# Refining a minibinder against a MoaD/ThiS family protein

The target is a MoaD/ThiS family protein from Chloroflexota, possibly one domain of a longer chain. Members of this family are small, ubiquitin-like sulfur carriers.

Target sequence: MPLITVQFYTLWRQYLGVDQVSIEAESLEDALNQIDQRYGAVLKAKLQARGVKVDGKMHDFSMVLLNNTNVRNLKADTLKEGDALRFFPPVMGG

The starting design was a helical minibinder of 86 residues.

Starting sequence: SALFQAQQLETQVMAKALQAGISEKEANKLLKFIATNSKAEIRAKLESILAKTKDPNNRRMVRKLTKVVLKRVPTVDKEVLLRVIN

The site on the target combined a strand surface bearing Y9, M63, L65, R86 and F88, the loop residue T10, and the tail running from P89 to G94. The binder laid its first helix across this surface, with E24 reaching in from its second helix.

All structures and binding outcomes here were computed, and none was measured. Each step tested a replacement in the parent sequence, meaning the best design up to that point.

## Step 1: V68K

V68K left predicted affinity essentially unchanged. V68, in the binder's fourth helix, had no steady contact with the target, and the longer lysine only grazed the target's M92, G93 and G94. Binder Q8 also came to rest against M92. These peripheral contacts apparently added little, and the parent sequence was retained.

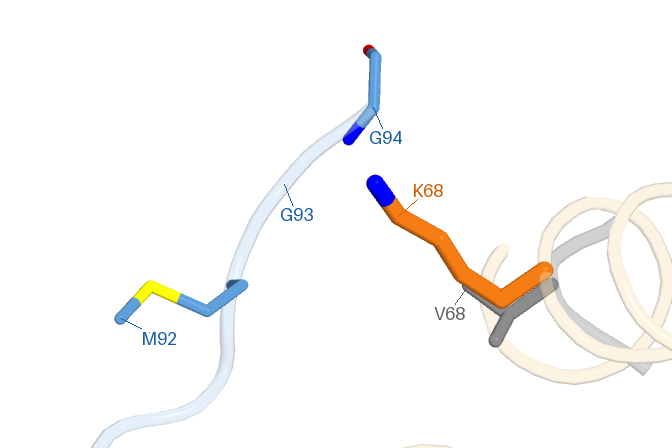
V68K beside target M92, G93 and G94, with the old side chain in gray, the new one in orange and target residues in blue. These views use one predicted model apiece and draw its polar contacts as dashes; some don't hold up in repeat predictions, and the text doesn't count them.

## Step 2: E24F

E24F was predicted to impair binding severely. The glutamate had both leaned against the target's Y9 and formed a hydrogen bond with it. Phenylalanine kept the contact but could not form the bond, and a new contact between binder F4 and target M92 did not compensate. This edge of the site probably suits a polar side chain, so E24 stayed.

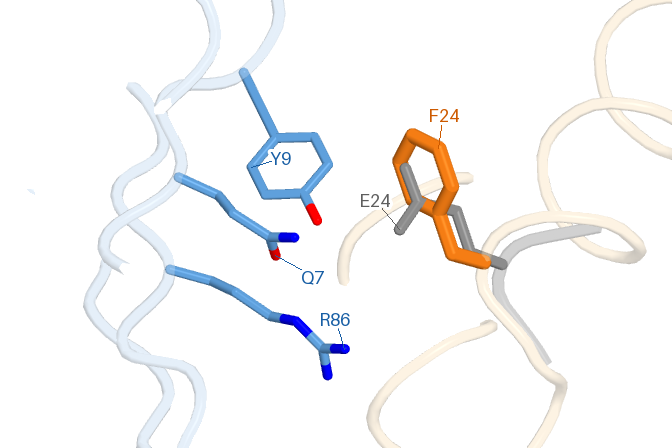
E24F with target Q7, Y9 and R86.

## Step 3: E10Q

Predicted affinity was about the same with E10Q. In the binder's first helix, glutamate and the similarly shaped glutamine both lay against the target's T10, suggesting that this contact did not need a charge. The replacement was not kept.

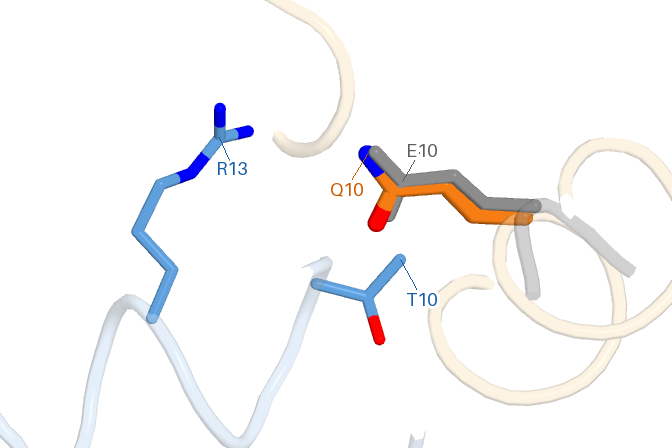
E10Q with target T10 and R13.

## Step 4: A15V

A15V was expected to have little effect on affinity. Binder A15 sat against the target's hydrophobic M63 and F88, and valine reached V91 as well. The pocket accepted the extra bulk without rewarding it, and alanine remained.

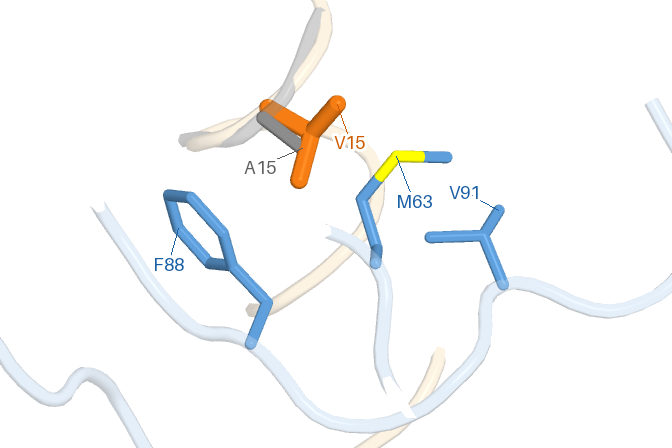
A15V with target M63, F88 and V91.

## Step 5: L18Y

With L18Y, predicted affinity was far lower. The leucine, in the first helix, had touched the target's Y9, L65 and R86. Tyrosine kept those contacts, added F88 and formed a hydrogen bond to Y9, but binder E24 lost both its bond and its contact with Y9. The large ring may have crowded out its neighbor, a reminder that a residue can gain contacts at the expense of the whole interface. It was discarded.

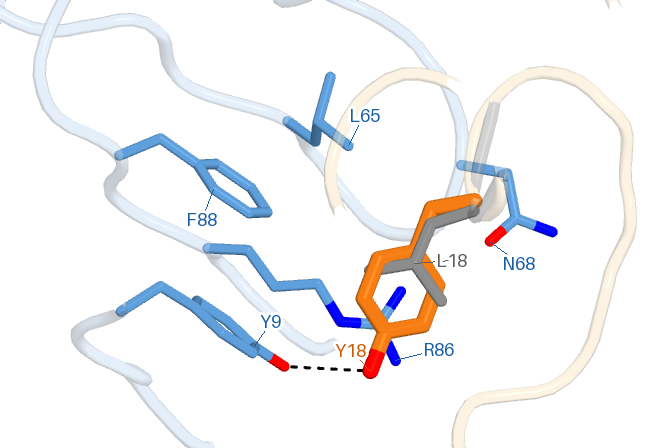
L18Y with target Y9, L65, N68, R86 and F88.

## Step 6: T11N

T11N was predicted to improve binding. The threonine, in the first helix, had formed a hydrogen bond to the target's T10 and touched F88. Asparagine preserved that bond, settled against T10 and P89 in place of F88, and added hydrogen bonds to the backbone of P89 and P90. Its amide can both donate and accept hydrogen bonds, which probably let it bridge the target's loop and tail. This design became the parent sequence.

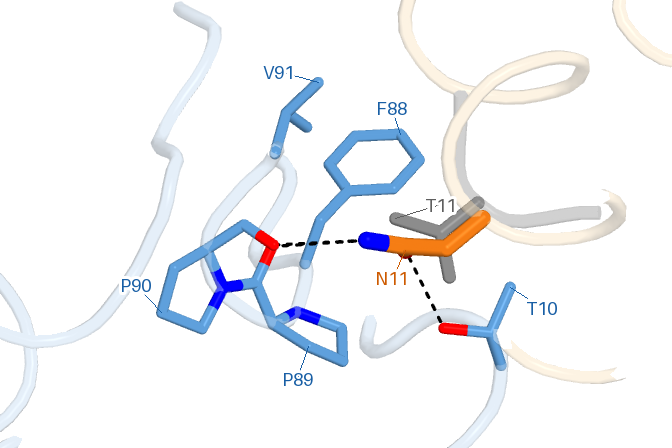
T11N with target T10, F88, P89, P90 and V91.

## Step 7: N11I

N11I was expected to reduce affinity. Isoleucine still touched the target's T10 and P89 but made none of asparagine's hydrogen bonds. Binder F4 and Q8 gained contacts with target M92, including a bond from Q8 to its backbone, yet these did not make up the difference. Filling the space was apparently not enough, and N11 was retained.

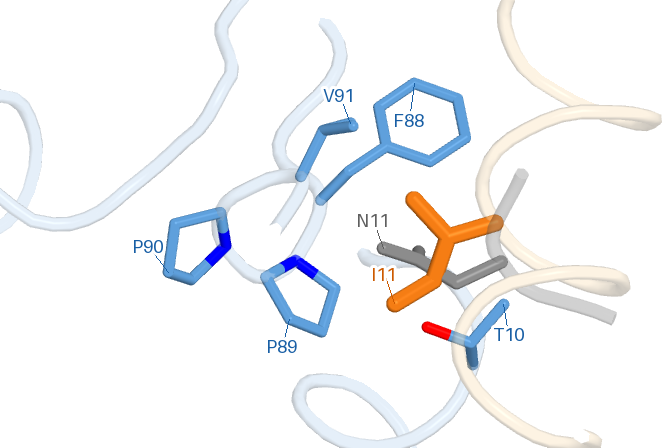
N11I with target T10, F88, P89, P90 and V91.

## Step 8: A15V

In the parent sequence carrying N11, A15V made no appreciable difference to predicted binding. Alanine here touched only the target's F88, whereas valine also reached M63 and V91, and binder L18 gained contact with F88. However, binder N11 lost its bond to the target's P90 backbone. Gains and losses may have canceled, and the replacement was dropped.

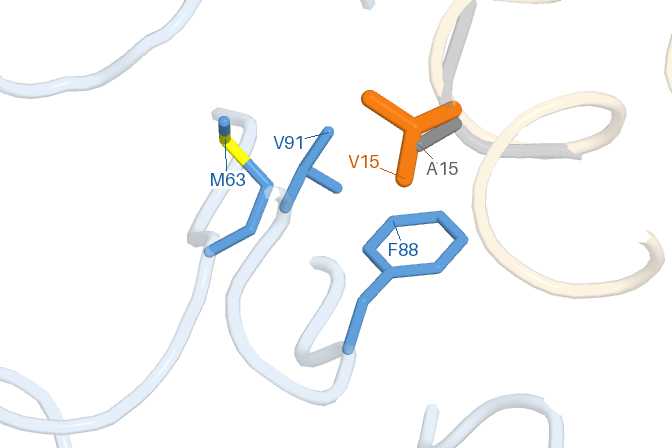
A15V with target M63, F88 and V91.

## Step 9: A15E

A15E was predicted to diminish binding drastically. Alanine had rested against the target's F88, but with glutamate the complex could not be modelled reliably, leaving no new contacts to interpret. A plausible cause is the cost of burying a charge among hydrophobic side chains. The parent sequence stood.

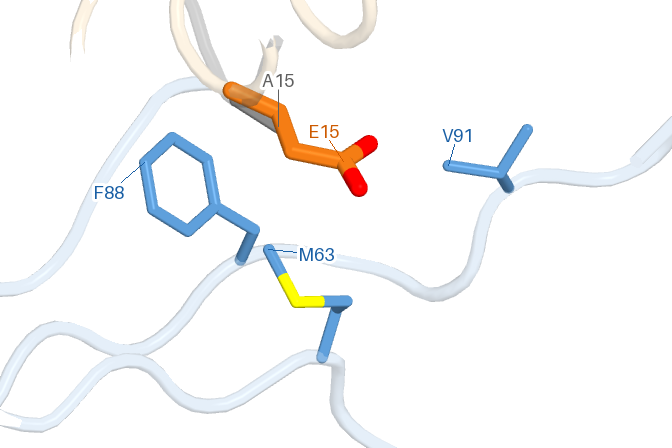
A15E with target M63, F88 and V91.

## Step 10: N11A

Predicted affinity fell sharply with N11A. Alanine touched only the target's T10, giving up the hydrogen bonds and the contact with P89, while binder Q12 gained a contact with target V91. Together with the milder loss for isoleucine, this suggested that asparagine contributed both polar bonds and a close fit. N11 stayed.

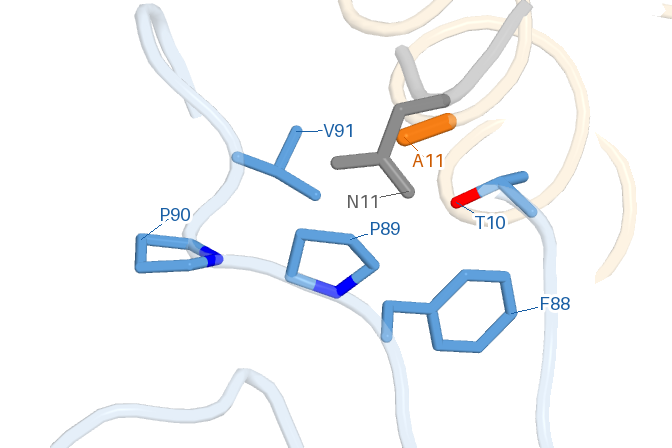
N11A with target T10, F88, P89, P90 and V91.

## Step 11: A15S

A15S was expected to reduce affinity. Serine touched the target's F88 just as alanine had, and the backbone of binder L18 even gained a hydrogen bond to target N68, so the contacts alone did not explain the loss. A hydroxyl may be poorly satisfied in this nonpolar pocket, and serine also favors helices less than alanine does. It was not adopted.

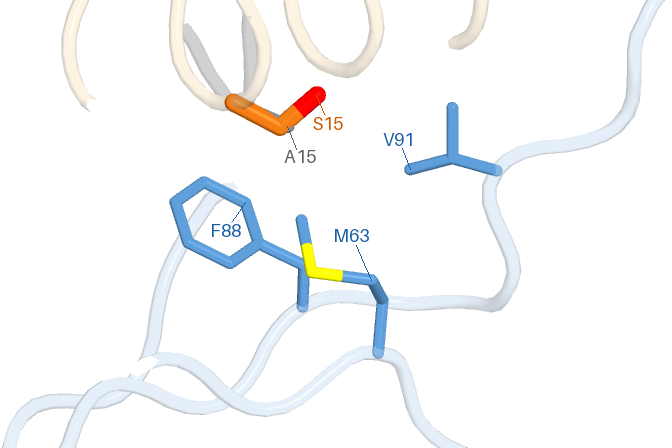
A15S with target M63, F88 and V91.

## Step 12: K71Q

K71Q neither raised nor lowered predicted affinity noticeably. The lysine, in the binder's fourth helix, had only brushed the target's terminal G94, and glutamine made no lasting contact. There seemed to be little to lose here, and the parent sequence was unchanged.

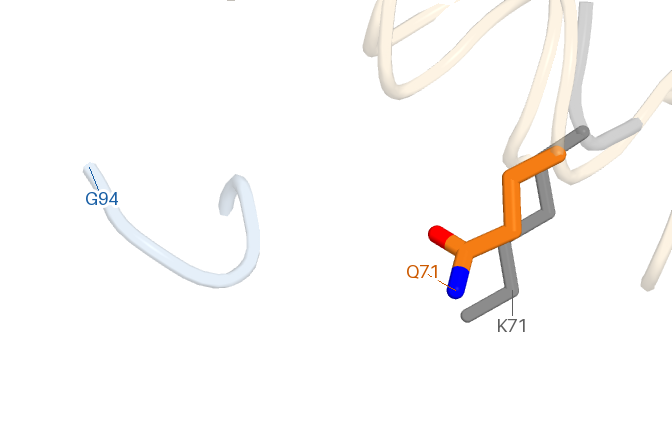
K71Q near target G94.

## Step 13: V68T

Predicted binding held steady with V68T. In this parent sequence, binder V68 just skimmed the target's G94, and threonine formed a hydrogen bond to that residue's backbone. A bond to an exposed and probably mobile chain end may be worth little in competition with water. Valine remained.

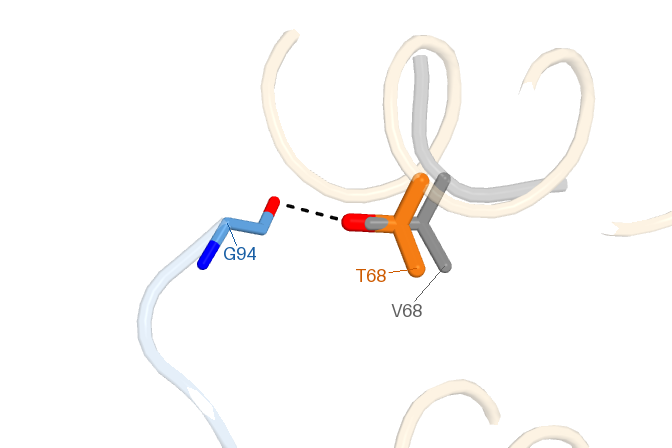
V68T near target G94.

## Step 14: A15F

A15F gave a predicted affinity similar to that of the parent sequence. Where alanine touched only the target's F88, the ring also covered M63, L65 and V91. Binder Q12 gained contact with target V91, and the backbone of binder L18 bonded to target N68, but binder N11 again lost its bond to P90. As with valine, extra nonpolar bulk was tolerated without net benefit, and it was not carried forward.

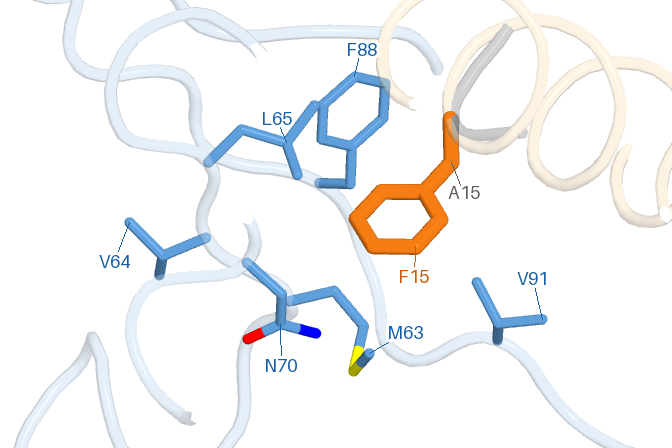
A15F with target M63, V64, L65, N70, F88 and V91.

## Step 15: Q7E

Q7E was expected to leave affinity much as it was. Binder Q7, in the first helix, had only glancing contact with the target's L11 and Q14, whereas glutamate formed a salt bridge with target R50. Exposed ion pairs often yield little because both partners are already well hydrated, which may have applied here. Glutamine stayed.

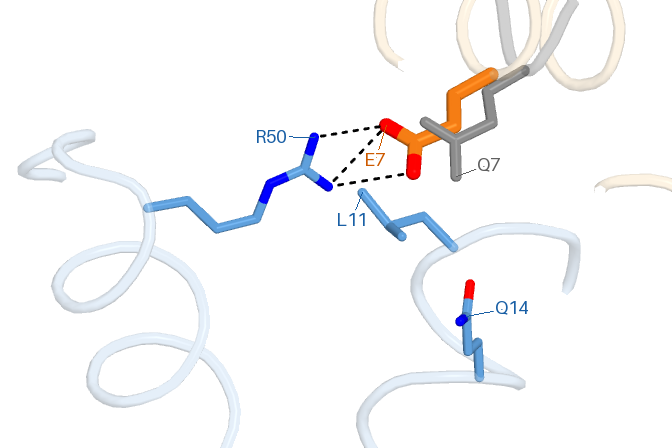
Q7E with target L11, Q14 and R50.

## Step 16: L18A

L18A was predicted to boost binding. Leucine's contacts with the target's Y9 and R86 disappeared, and the backbone of the new alanine formed a hydrogen bond to target N68. Binder E24 traded its hydrogen bond to Y9 for a salt bridge with target R13. The N68 bond had also appeared with A15S and A15F without a net gain, so it was unlikely to be the whole explanation. The smaller side chain may have let the helix and E24 settle more favorably. This design became the parent sequence.

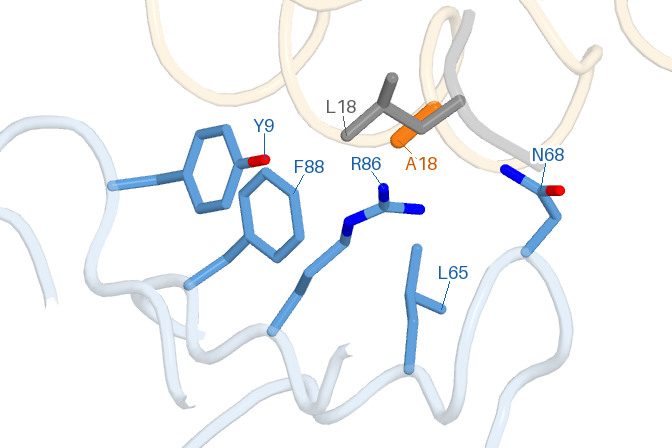
L18A with target Y9, L65, N68, R86 and F88.

## Step 17: A18K

Predicted affinity was lower with A18K. The backbone bond to the target's N68 was lost, and lysine lay against target F88 and R86, bringing its positive charge close to the arginine's. Repulsion and renewed bulk probably both contributed, and A18 was kept.

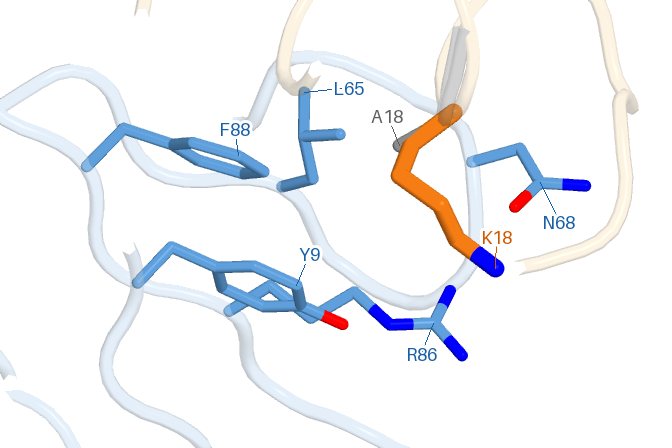
A18K with target Y9, L65, N68, R86 and F88.

## Step 18: E10Q

In the parent sequence carrying N11 and A18, E10Q had no clear effect on predicted affinity. Glutamine rested against the target's T10 as glutamate had, again suggesting that the charge was dispensable. The replacement was not kept.

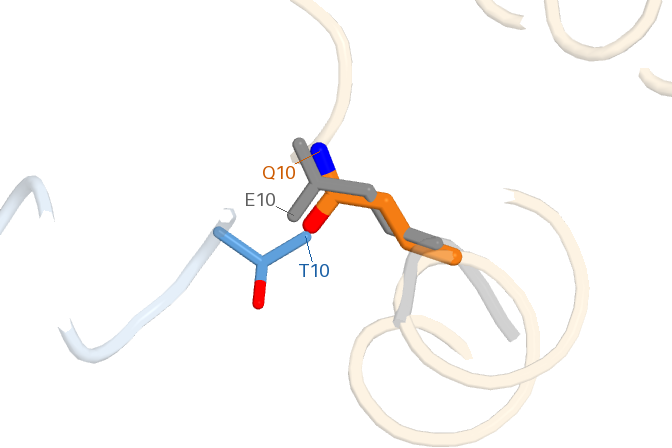
E10Q with target T10.

## The resulting design

The best design combined T11N and L18A. Its predicted affinity was far higher than that of the starting design, and its interface was modelled with confidence.

Final sequence: SALFQAQQLENQVMAKAAQAGISEKEANKLLKFIATNSKAEIRAKLESILAKTKDPNNRRMVRKLTKVVLKRVPTVDKEVLLRVIN

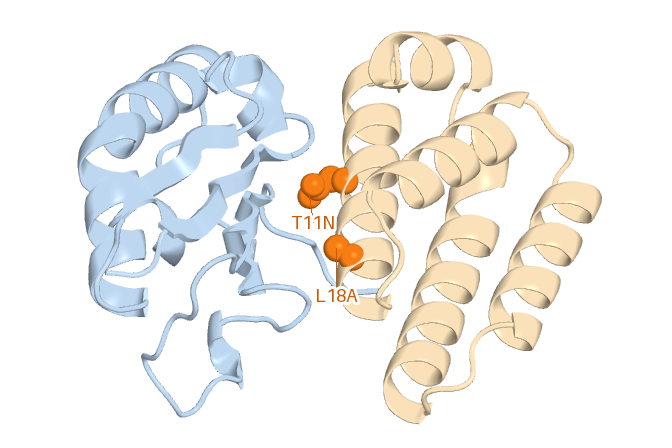
The final complex, with the target in pale blue, the binder in pale orange and the side chains that differ from the start as orange spheres.

## What this target wants from a binder

The binder's first helix carried most of the modelled interface. Alongside N11, A15 and A18, its E10 touched target T10, M14 lay against Y9 and T10, and Q19 against M63 and L65. M14 and Q19 were never varied, so their preferences remain unknown.

At binder position 11, the predictions favor asparagine, whose amide can bond to the target's T10 and the backbone of P89 and P90. At position 15, facing target M63 and F88, they favor a nonpolar side chain, with alanine sufficient and valine or phenylalanine tolerated. At position 18 they favor the small alanine, and at position 24 a glutamate within reach of target Y9 and R13.

The predictions argue against nonpolar replacements at binder position 11, serine or especially glutamate at 15, a large ring or a positive charge at 18, and phenylalanine at 24. The replacements tried at positions 7, 10, 68 and 71 offered no predicted advantage, even when they added a hydrogen bond or a salt bridge.